# A nanobody against the bacterial glycine cleavage system H protein

A tryptophan on a strand of the bacterial glycine cleavage system H protein marked the binding site, forming an aromatic patch with a phenylalanine and another tryptophan. Beside it lay a loop and helices bearing glutamates and an arginine.

Target sequence: MKFTKDHEWVEITGNEAFVGITAYAAEALGDVVFVEIPDVGKTLKKGDSFAVVESVKAASDVYAPVSGEVIEANTDLSGAPETINAVPEAGGWIAKIKLSDVSELDALMDRAAYEDYLSTL

Starting nanobody: EVQLVESGGGLVQPGGSLTLSCAASGFTFTPDMMAWYRQAPGKKRELVAYIYIDGGTYRMKSVKGRFTISRDNAKNSVYLQMNSLRAEDTAVYYCAAILGPPSPPYWGQGTLVTVSS

The predicted pose of the binder on its target:
Amino acid sequence: MKFTKDHEWVEITGNEAFVGITAYAAEALGDVVFVEIPDVGKTLKKGDSFAVVESVKAASDVYAPVSGEVIEANTDLSGAPETINAVPEAGGWIAKIKLSDVSELDALMDRAAYEDYLSTL
Amino acid sequence: EVQLVESGGGLVQPGGSLTLSCAASGFTFTPDMMAWYRQAPGKKRELVAYIYIDGGTYRMKSVKGRFTISRDNAKNSVYLQMNSLRAEDTAVYYCAAILGPPSPPYWGQGTLVTVSS
């Protein structure tokens, strides 16, 4: 699993990846009440806002950690947005993307680097 | 068949300590992530801590500095050391094994922790 400074995670399988927000981000947001999921077929560039996670306290954009095409979206989050709080790094995935530039993964943090980053916050 | 069995729950006074254990069996590989959750009466089940296969951890702010999660990958076991327990820590504690998206977690049966004078 790879991470961004914006608290997105990426779980890679071949040239595809699942994307979501970390447990840290889900805790910082509080109780999630709404998720704007992306449309299947949407083309993302690294850094694009592709989803919105809204809690009782705040709303946050979710940014594409890598470039690719949305090939699946987690429609369960429309009816059960609290899944992001319960299992942020598993059932709380937001989108599956087909990677267009696998070299972009090299710039992402591994877990040790992400934990070091969290310690500075 | 995959099974997770929690143990070590009980009654403890405020400020006390407990160690919870969870043994996972029936996996053909080491789970990437293991976790402890808890559910207090009348509340939703909430995450307490994660531990990853490489030893990285995350703990919720409410337990940071008091609880420590650890794992033994050879035994597929996860532990929760709970120190400085408070009444609000009273809950049923659940172990989980998390294989990653889109797979749902595997859950244990739970072990009751009661923090009371």
């Amino acid at each position: 699993m790879k991470f961004t400074k914006d608290h997105e995670w990426v779980e890679i399988t071949g040239n595809e990846a699942f994307v979501g927000i970390t447990a840290y981000a889900a805790e910082a947001l509080g109780d999630v009440v709404f998720v704007e999921i992306p449309d299947v077929g949407k083309t993302l560039k690294k850094g694009d806002s592709f989803a919105v996670v809204e809690s009782v306290k705040a709303a946050s954009d979710v940014y594409a950690p890598v470039s690719g095409e949305v090939i699946e979206a987690n429609t369960d989050l429309s009816g059960a947005p609290e899944t992001i709080n319960a299992v942020p790094e598993a059932g709380g995935w937001i989108a599956k993307i087909k990677l267009s530039d696998v070299s972009e993964l090299d710039a992402l943090m591994d877990r040790a680097a992400y934990e070091d980053y969290l310690s500075t916050l | 068949e995959v099974q997770l069995v929690e143990s070590g729950g009980g009654l403890v006074q405020p400020g006390g300590s407990l160690t919870l254990s969870c043994a996972a069996s029936g996996f053909t590989f080491t789970p990437d992530m293991m976790a402890w959750y808890r559910q207090a009466p009348g509340k939703k089940r909430e995450l307490v801590a994660y531990i990853y296969i490489d030893g990285g951890t995350y703990r919720m702010k409410s337990v940071k500095g008091r609880f420590t999660i650890s794992r033994d990958n050879a035994k597929n076991s996860v532990y929760l050391q709970m120190n400085s327990l408070r009444a609000e820590d009273t809950a049923v504690y659940y172990c989980a094994a998390i294989l990653g998206p889109p797979s749902p977690p595997y859950w244990g049966q739970g072990t009751l922790v009661t923090v009371s004078s």

Residues are numbered sequentially along each chain, not by an antibody scheme. The binder's CDR3 loop met the target's aromatic Trp9, Phe18 and Trp93, while CDR2 reached the helices. All structures and changes in binding described here were computed, and none was measured. Every mutation was in the binder and was made on the best design so far.

## 1. Tyr52 to Asp, Tyr58 to Trp, Ser103 to Val

Tyr52 hydrogen-bonded to target Glu89 and Arg111, Tyr58 contacted target Ala23, Tyr24 and Glu27, and Ser103 grazed target Ala90. Replacing them was predicted to be harmful. The variant could not be placed reliably, leaving the cause unknown.

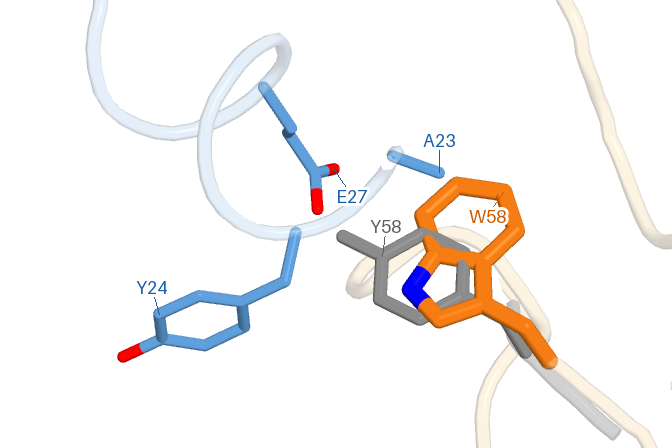
Tyr58 to Trp, with the old side chain gray, the new one orange, and target Ala23, Tyr24 and Glu27 blue. Here and below, any dashes link polar atoms that lie close in one sampled model; only those that persist from model to model count as bonds in the text.

## 2. Phe29 to Ser, Tyr52 to Phe, Pro102 to Ser

Phe29 had no stable partner, Tyr52 bonded to target Glu89 and Arg111, and Pro102 rested against target Phe18 and Trp93. This variant came out far behind in the prediction, with no trustworthy structure to show why.

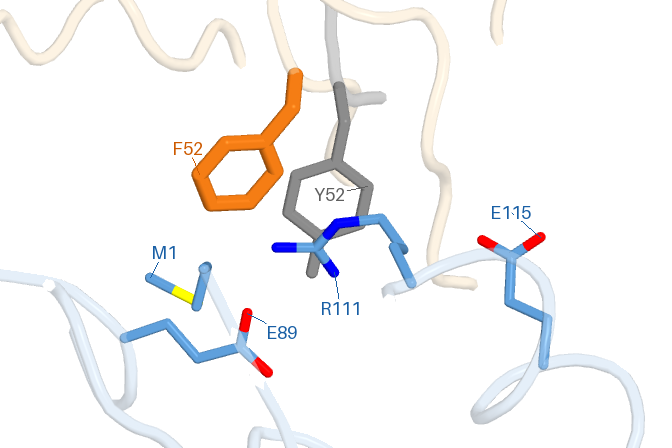
Tyr52 to Phe, near target Glu89 and Arg111.

## 3. Gly56 to Glu, Thr57 to Tyr, Tyr58 to Val

In CDR2, Gly56 brushed target Glu115, the Thr57 backbone hydrogen-bonded to it, and Tyr58 lay on the helix carrying target Tyr24. The combination was computed to be strongly unfavorable. Its position on the target was uncertain.

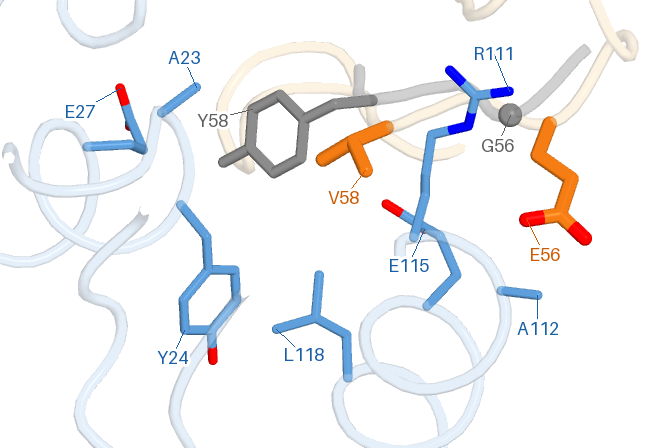
Tyr58 to Val and Gly56 to Glu, with target Tyr24, Glu27, Arg111 and Glu115.

## 4. Arg59 to Tyr, Pro101 to Phe, Pro102 to Ser

Arg59 only skimmed target Glu27, whereas both prolines sat on the aromatic patch. The prediction put this variant behind. Phe101 kept the proline's partners, but Ser102 made no lasting contact, and binder Tyr52 lost its hydrogen bond to target Arg111. Reduced packing may have contributed, although no mutation was isolated.

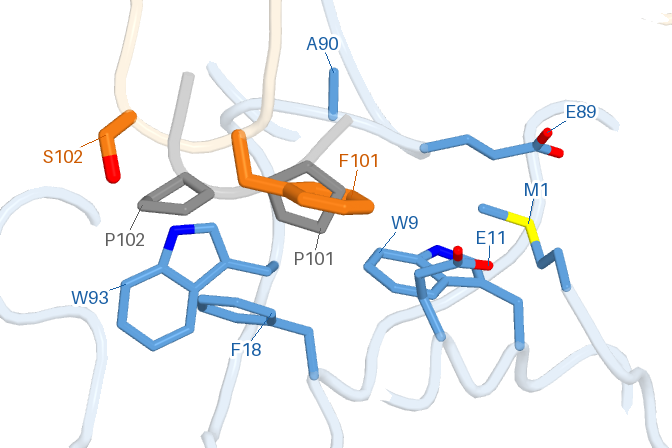
Pro101 to Phe and Pro102 to Ser, beside target Trp9, Phe18 and Trp93.

## 5. Tyr52 to Gln, Tyr58 to Met, Pro101 to Leu

The tyrosines supplied hydrogen bonds to target Glu89, Arg111 and Glu27, and Pro101 covered the aromatic patch. Together, the mutations were predicted to be very harmful. No dependable model of the complex emerged.

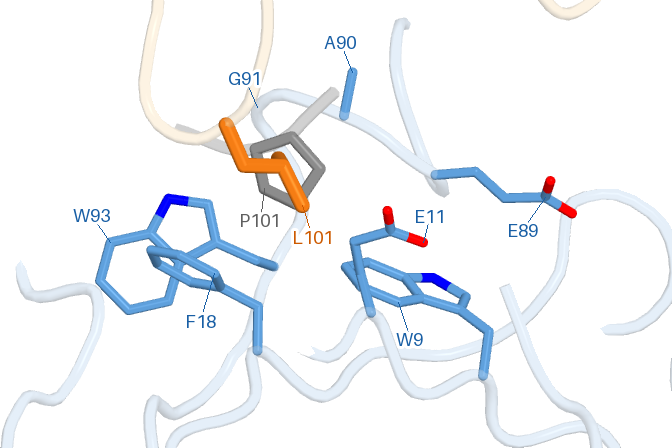
Pro101 to Leu, with target Trp9, Phe18 and Trp93.

## 6. Pro101 to Val

Pro101 nestled among target Trp9, Glu11, Phe18, Ala90 and Trp93. Valine was computed to be favorable and was carried forward.

Val101 kept those partners and added a backbone-to-backbone hydrogen bond with target Gly91. Proline lacks an amide hydrogen, so valine probably helped by freeing the backbone to bond while remaining compact and nonpolar. Elsewhere, binder Tyr50 gained a hydrogen bond to target Glu89 and binder Ile98 met target Ala90, while some packing on target Glu27, Val87 and Pro88 disappeared.

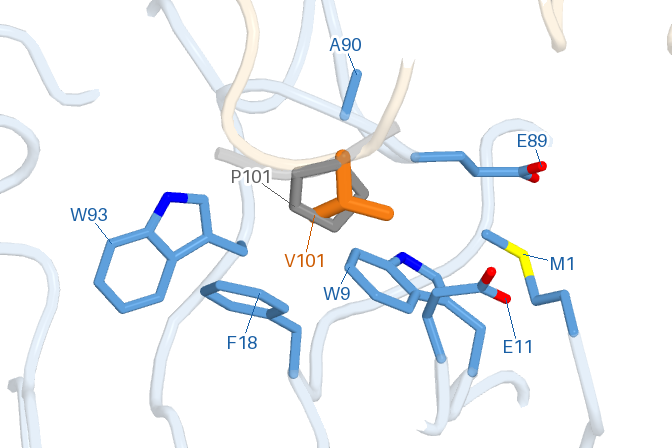
Pro101 to Val, among target Trp9, Phe18, Ala90 and Trp93.

## 7. Val101 to Met

Val101 combined packing on the aromatic patch with its backbone bond. Methionine came out far behind in the prediction. It lost both the bond to target Gly91 and contact with target Trp93, suggesting that a longer side chain kept the backbone from settling close.

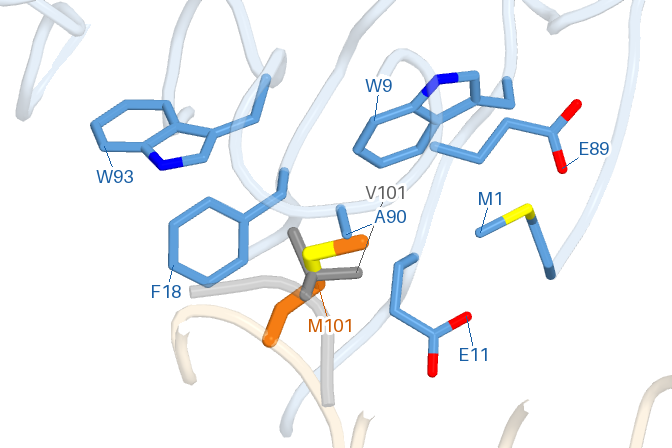
Val101 to Met, near target Trp9, Phe18 and Trp93.

## 8. Ile98 to Tyr

Ile98, in CDR3, leaned on target Ala90. Tyrosine was predicted to be very harmful. The ring also reached target Val87, but binder Thr57 lost its backbone bond to target Glu115. Accommodating a hydroxyl beside these nonpolar loop residues may have shifted the binder.

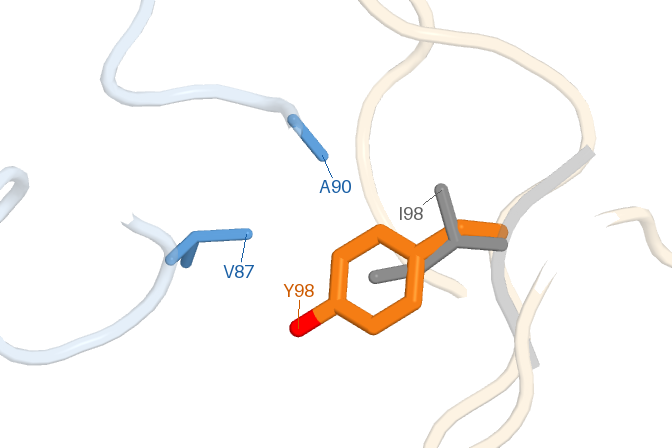
Ile98 to Tyr, beside target Val87 and Ala90.

## 9. Gly56 to Leu

Gly56 made only glancing contact with target Arg111 and Glu115. Leucine was computed to be unfavorable. It packed against target Arg111 and Ala112, and binder Asp54 formed a salt bridge with that arginine, but the backbone bond to target Glu115 vanished. Glycine may permit a loop shape that larger residues strain.

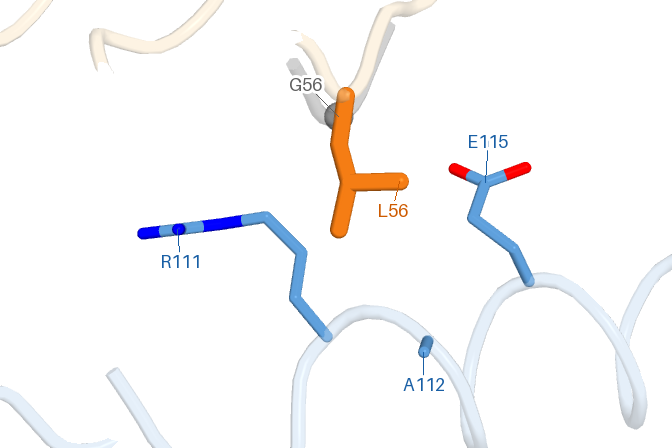
Gly56 to Leu, with target Arg111, Ala112 and Glu115.

## 10. Ile98 to Phe

The isoleucine's partner was target Ala90. Phenylalanine was predicted to be harmless but no better, so isoleucine stayed. Like tyrosine, it touched target Val87 and Ala90, yet the bond to target Glu115 survived. This comparison implicated tyrosine's hydroxyl more than its ring.

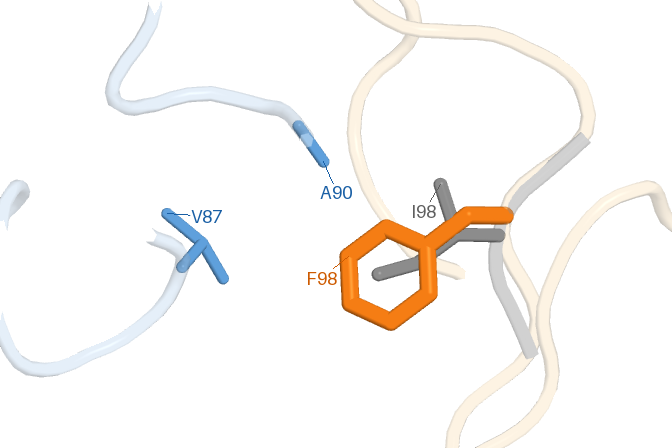
Ile98 to Phe, beside target Val87 and Ala90.

## 11. Tyr58 to Ile

Tyr58 lay across target Ala23 and Tyr24 and hydrogen-bonded to target Glu27. Isoleucine fell behind in the prediction. Of those partners it retained only Ala23, and neighboring hydrogen bonds to target Glu89 and Glu115 were lost. A short, branched side chain probably could not span this helical surface.

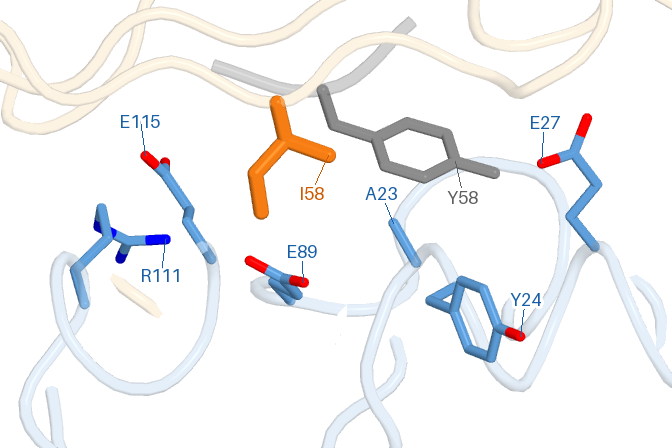
Tyr58 to Ile, near target Ala23, Tyr24 and Glu27.

## 12. Tyr52 to Leu, Val101 to Ile, Pro102 to Asn

Tyr52 engaged target Glu89 and Arg111, Val101 occupied the aromatic patch, and Pro102 touched target Phe18. The set was computed to be highly unfavorable. Without a credible bound structure, the loss could not be traced to particular contacts.

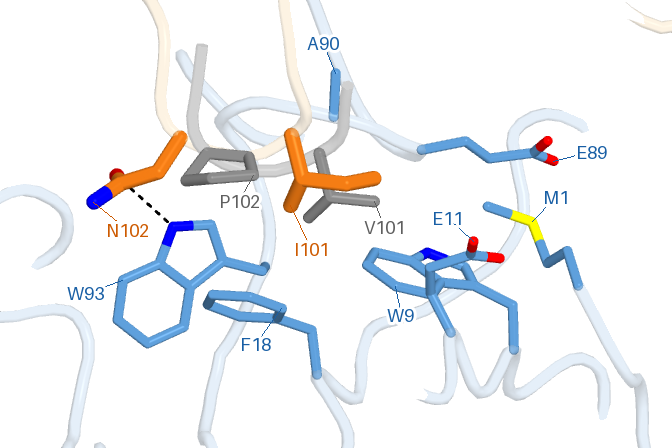
Val101 to Ile and Pro102 to Asn, with target Trp9, Phe18 and Trp93.

## 13. Gly56 to Glu

Gly56 sat just within reach of target Arg111 and Glu115. Glutamate was predicted to be harmful. It packed on the arginine without forming a salt bridge, and binder Thr57 again lost its backbone bond. The parallel with leucine suggested that the trouble lay in replacing glycine, whatever the charge.

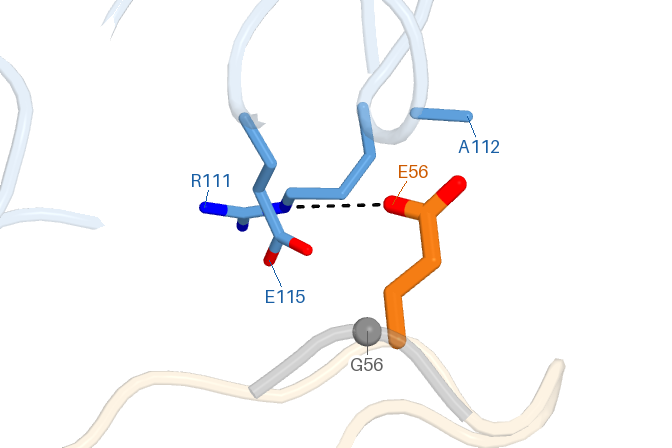
Gly56 to Glu, near target Arg111, Ala112 and Glu115.

## 14. Tyr52 to Glu, Tyr58 to Trp, Pro102 to Trp

The tyrosines bonded to target Glu89 and Glu27, while Pro102 met target Phe18. In the prediction, this variant trailed by a wide margin. It had no reliable placement, so repulsion between binder Glu52 and target Glu89 remained conjecture.

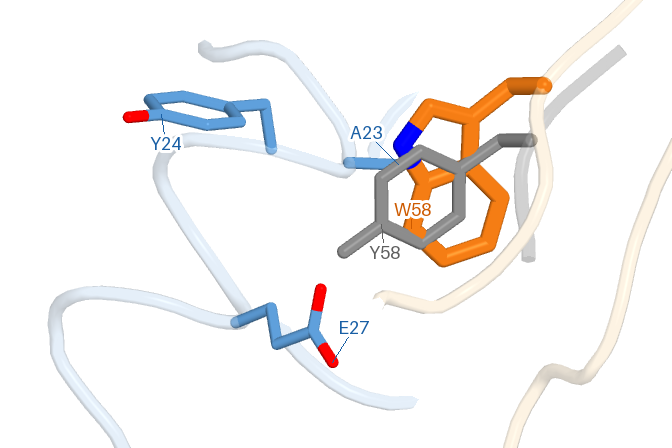
Tyr58 to Trp, with target Ala23, Tyr24 and Glu27.

## 15. Gly100 to Leu

Gly100, in CDR3, had no persistent contact with the target. Leucine was computed to be unfavorable. It found no partner either, and neighboring Val101 lost touch with target Trp93. The glycine may have served by letting the loop position that valine.

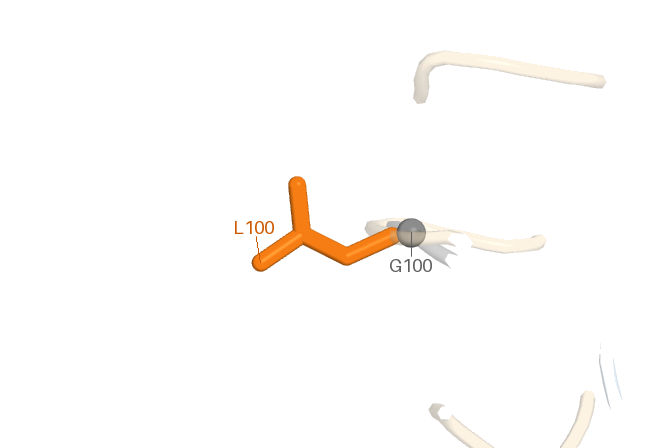
Gly100 to Leu, with no target residue near enough to show.

## 16. Asp54 to Asn, Gly56 to Leu, Pro102 to Ser

Asp54 and Gly56 lightly brushed target Arg111, and Pro102 rested on target Phe18. These mutations were predicted to be very harmful. Asn54 had no stable partner, Ser102 kept the proline's contact, and Leu56 packed as before, again with loss of the bond to target Glu115. The penalty exceeded that of Leu56 alone, suggesting a further cost from one or both companions.

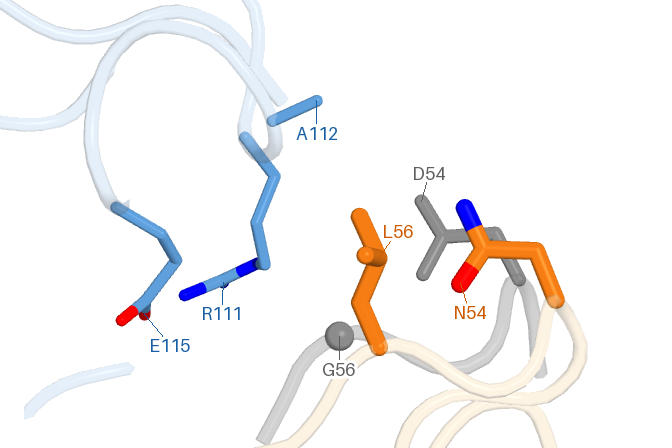
Gly56 to Leu and Asp54 to Asn, near target Arg111, Ala112 and Glu115.

## 17. Tyr50 to Phe, Tyr52 to Met, Thr57 to Ser

Both tyrosines hydrogen-bonded to target Glu89, with Tyr50 also touching target Ala23 and Tyr52 target Arg111. Thr57 made the backbone bond to target Glu115. The variant came out far ahead in the prediction and became the best design so far.

Phe50 and Met52 preserved the packing without the hydrogen bonds, and Ser57 kept the backbone bond. Binder Met33 and Met60 gained contact with target Glu89 and Glu27, respectively. Hydrogen bonds to a surface glutamate compete with water, so trading them for packing may have paid off. No single mutation could be credited.

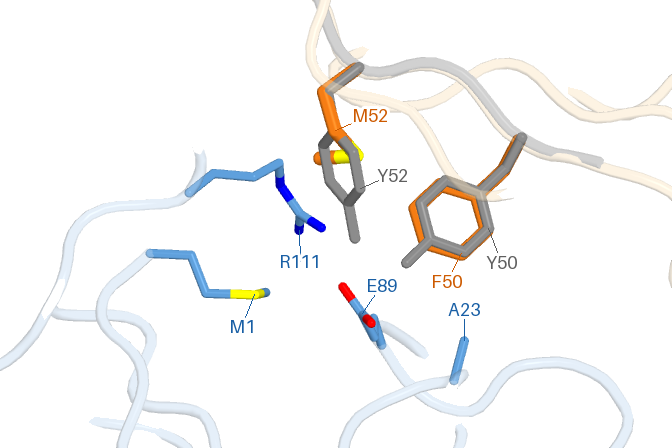
Tyr50 to Phe and Tyr52 to Met, with target Ala23, Glu89 and Arg111.

## 18. Tyr58 to Trp

Tyr58 still covered target Ala23 and Tyr24 and bonded to target Glu27. Tryptophan was computed to be roughly neutral and was not kept. It packed against target Ala23 and Glu27, its broad ring perhaps compensating for the missing hydrogen bond.

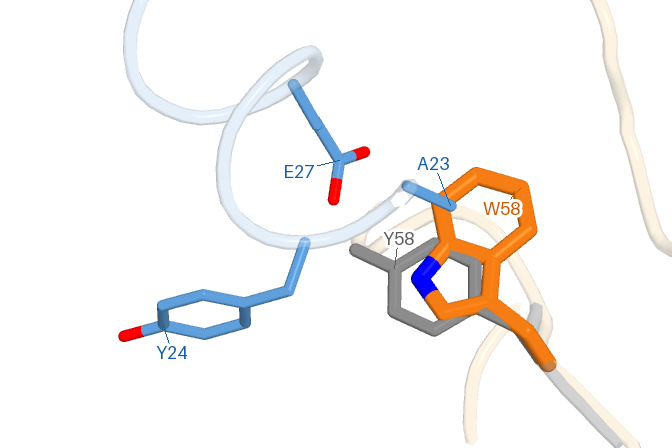
Tyr58 to Trp, beside target Ala23, Tyr24 and Glu27.

## 19. Gly56 to Leu, Tyr58 to His, Ile98 to Met

Gly56 grazed target Arg111 and Glu115, Tyr58 lay on the helix bearing target Glu27, and Ile98 touched target Ala90. The combination was computed to be strongly unfavorable. Leu56 met target Arg111 and Ala112, His58 switched to target Glu115, and Met98 scarcely reached target Val87. Packing on target Ala23, Pro88 and Glu89 also diminished, suggesting a displaced binder.

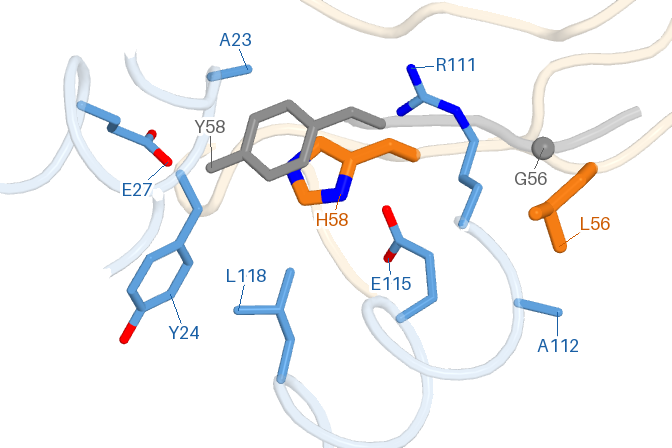
Tyr58 to His and Gly56 to Leu, with target Ala23, Glu27, Arg111 and Glu115.

## What the target wanted from a binder

The best design overall was variant 17, which carried Tyr50 to Phe, Tyr52 to Met, Thr57 to Ser and Pro101 to Val. It came out far ahead of the start in the prediction, with a confidently modelled interface.

Final sequence: EVQLVESGGGLVQPGGSLTLSCAASGFTFTPDMMAWYRQAPGKKRELVAFIMIDGGSYRMKSVKGRFTISRDNAKNSVYLQMNSLRAEDTAVYYCAAILGVPSPPYWGQGTLVTVSS

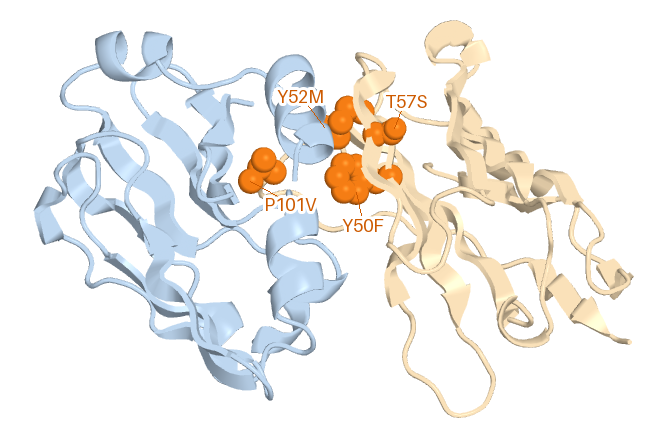
The final complex, with the target pale blue, the binder pale orange, and side chains that differ from the start as orange spheres.

At the aromatic patch, the predictions favored a compact, nonpolar valine at binder position 101, with its backbone bonded to target Gly91 and with Gly100 and Pro102 alongside. Position 98 accepted isoleucine or phenylalanine against target Ala90.

In CDR2, they favored a large aromatic residue, tyrosine or tryptophan, at position 58 against target Ala23 and Glu27. They also preferred binder Phe50, Met52 and Ser57 as a set, which packed on target Ala23, Glu89 and Arg111 and retained the backbone bond to target Glu115. Framework Tyr37 and Lys61 added hydrogen bonds to target Ala86 and Glu27.

The predictions argued against replacing binder Gly56 or Gly100 with large residues, and against methionine at 101, tyrosine at 98 or isoleucine at 58. New side-chain contacts brought no predicted gain when an existing backbone hydrogen bond was lost.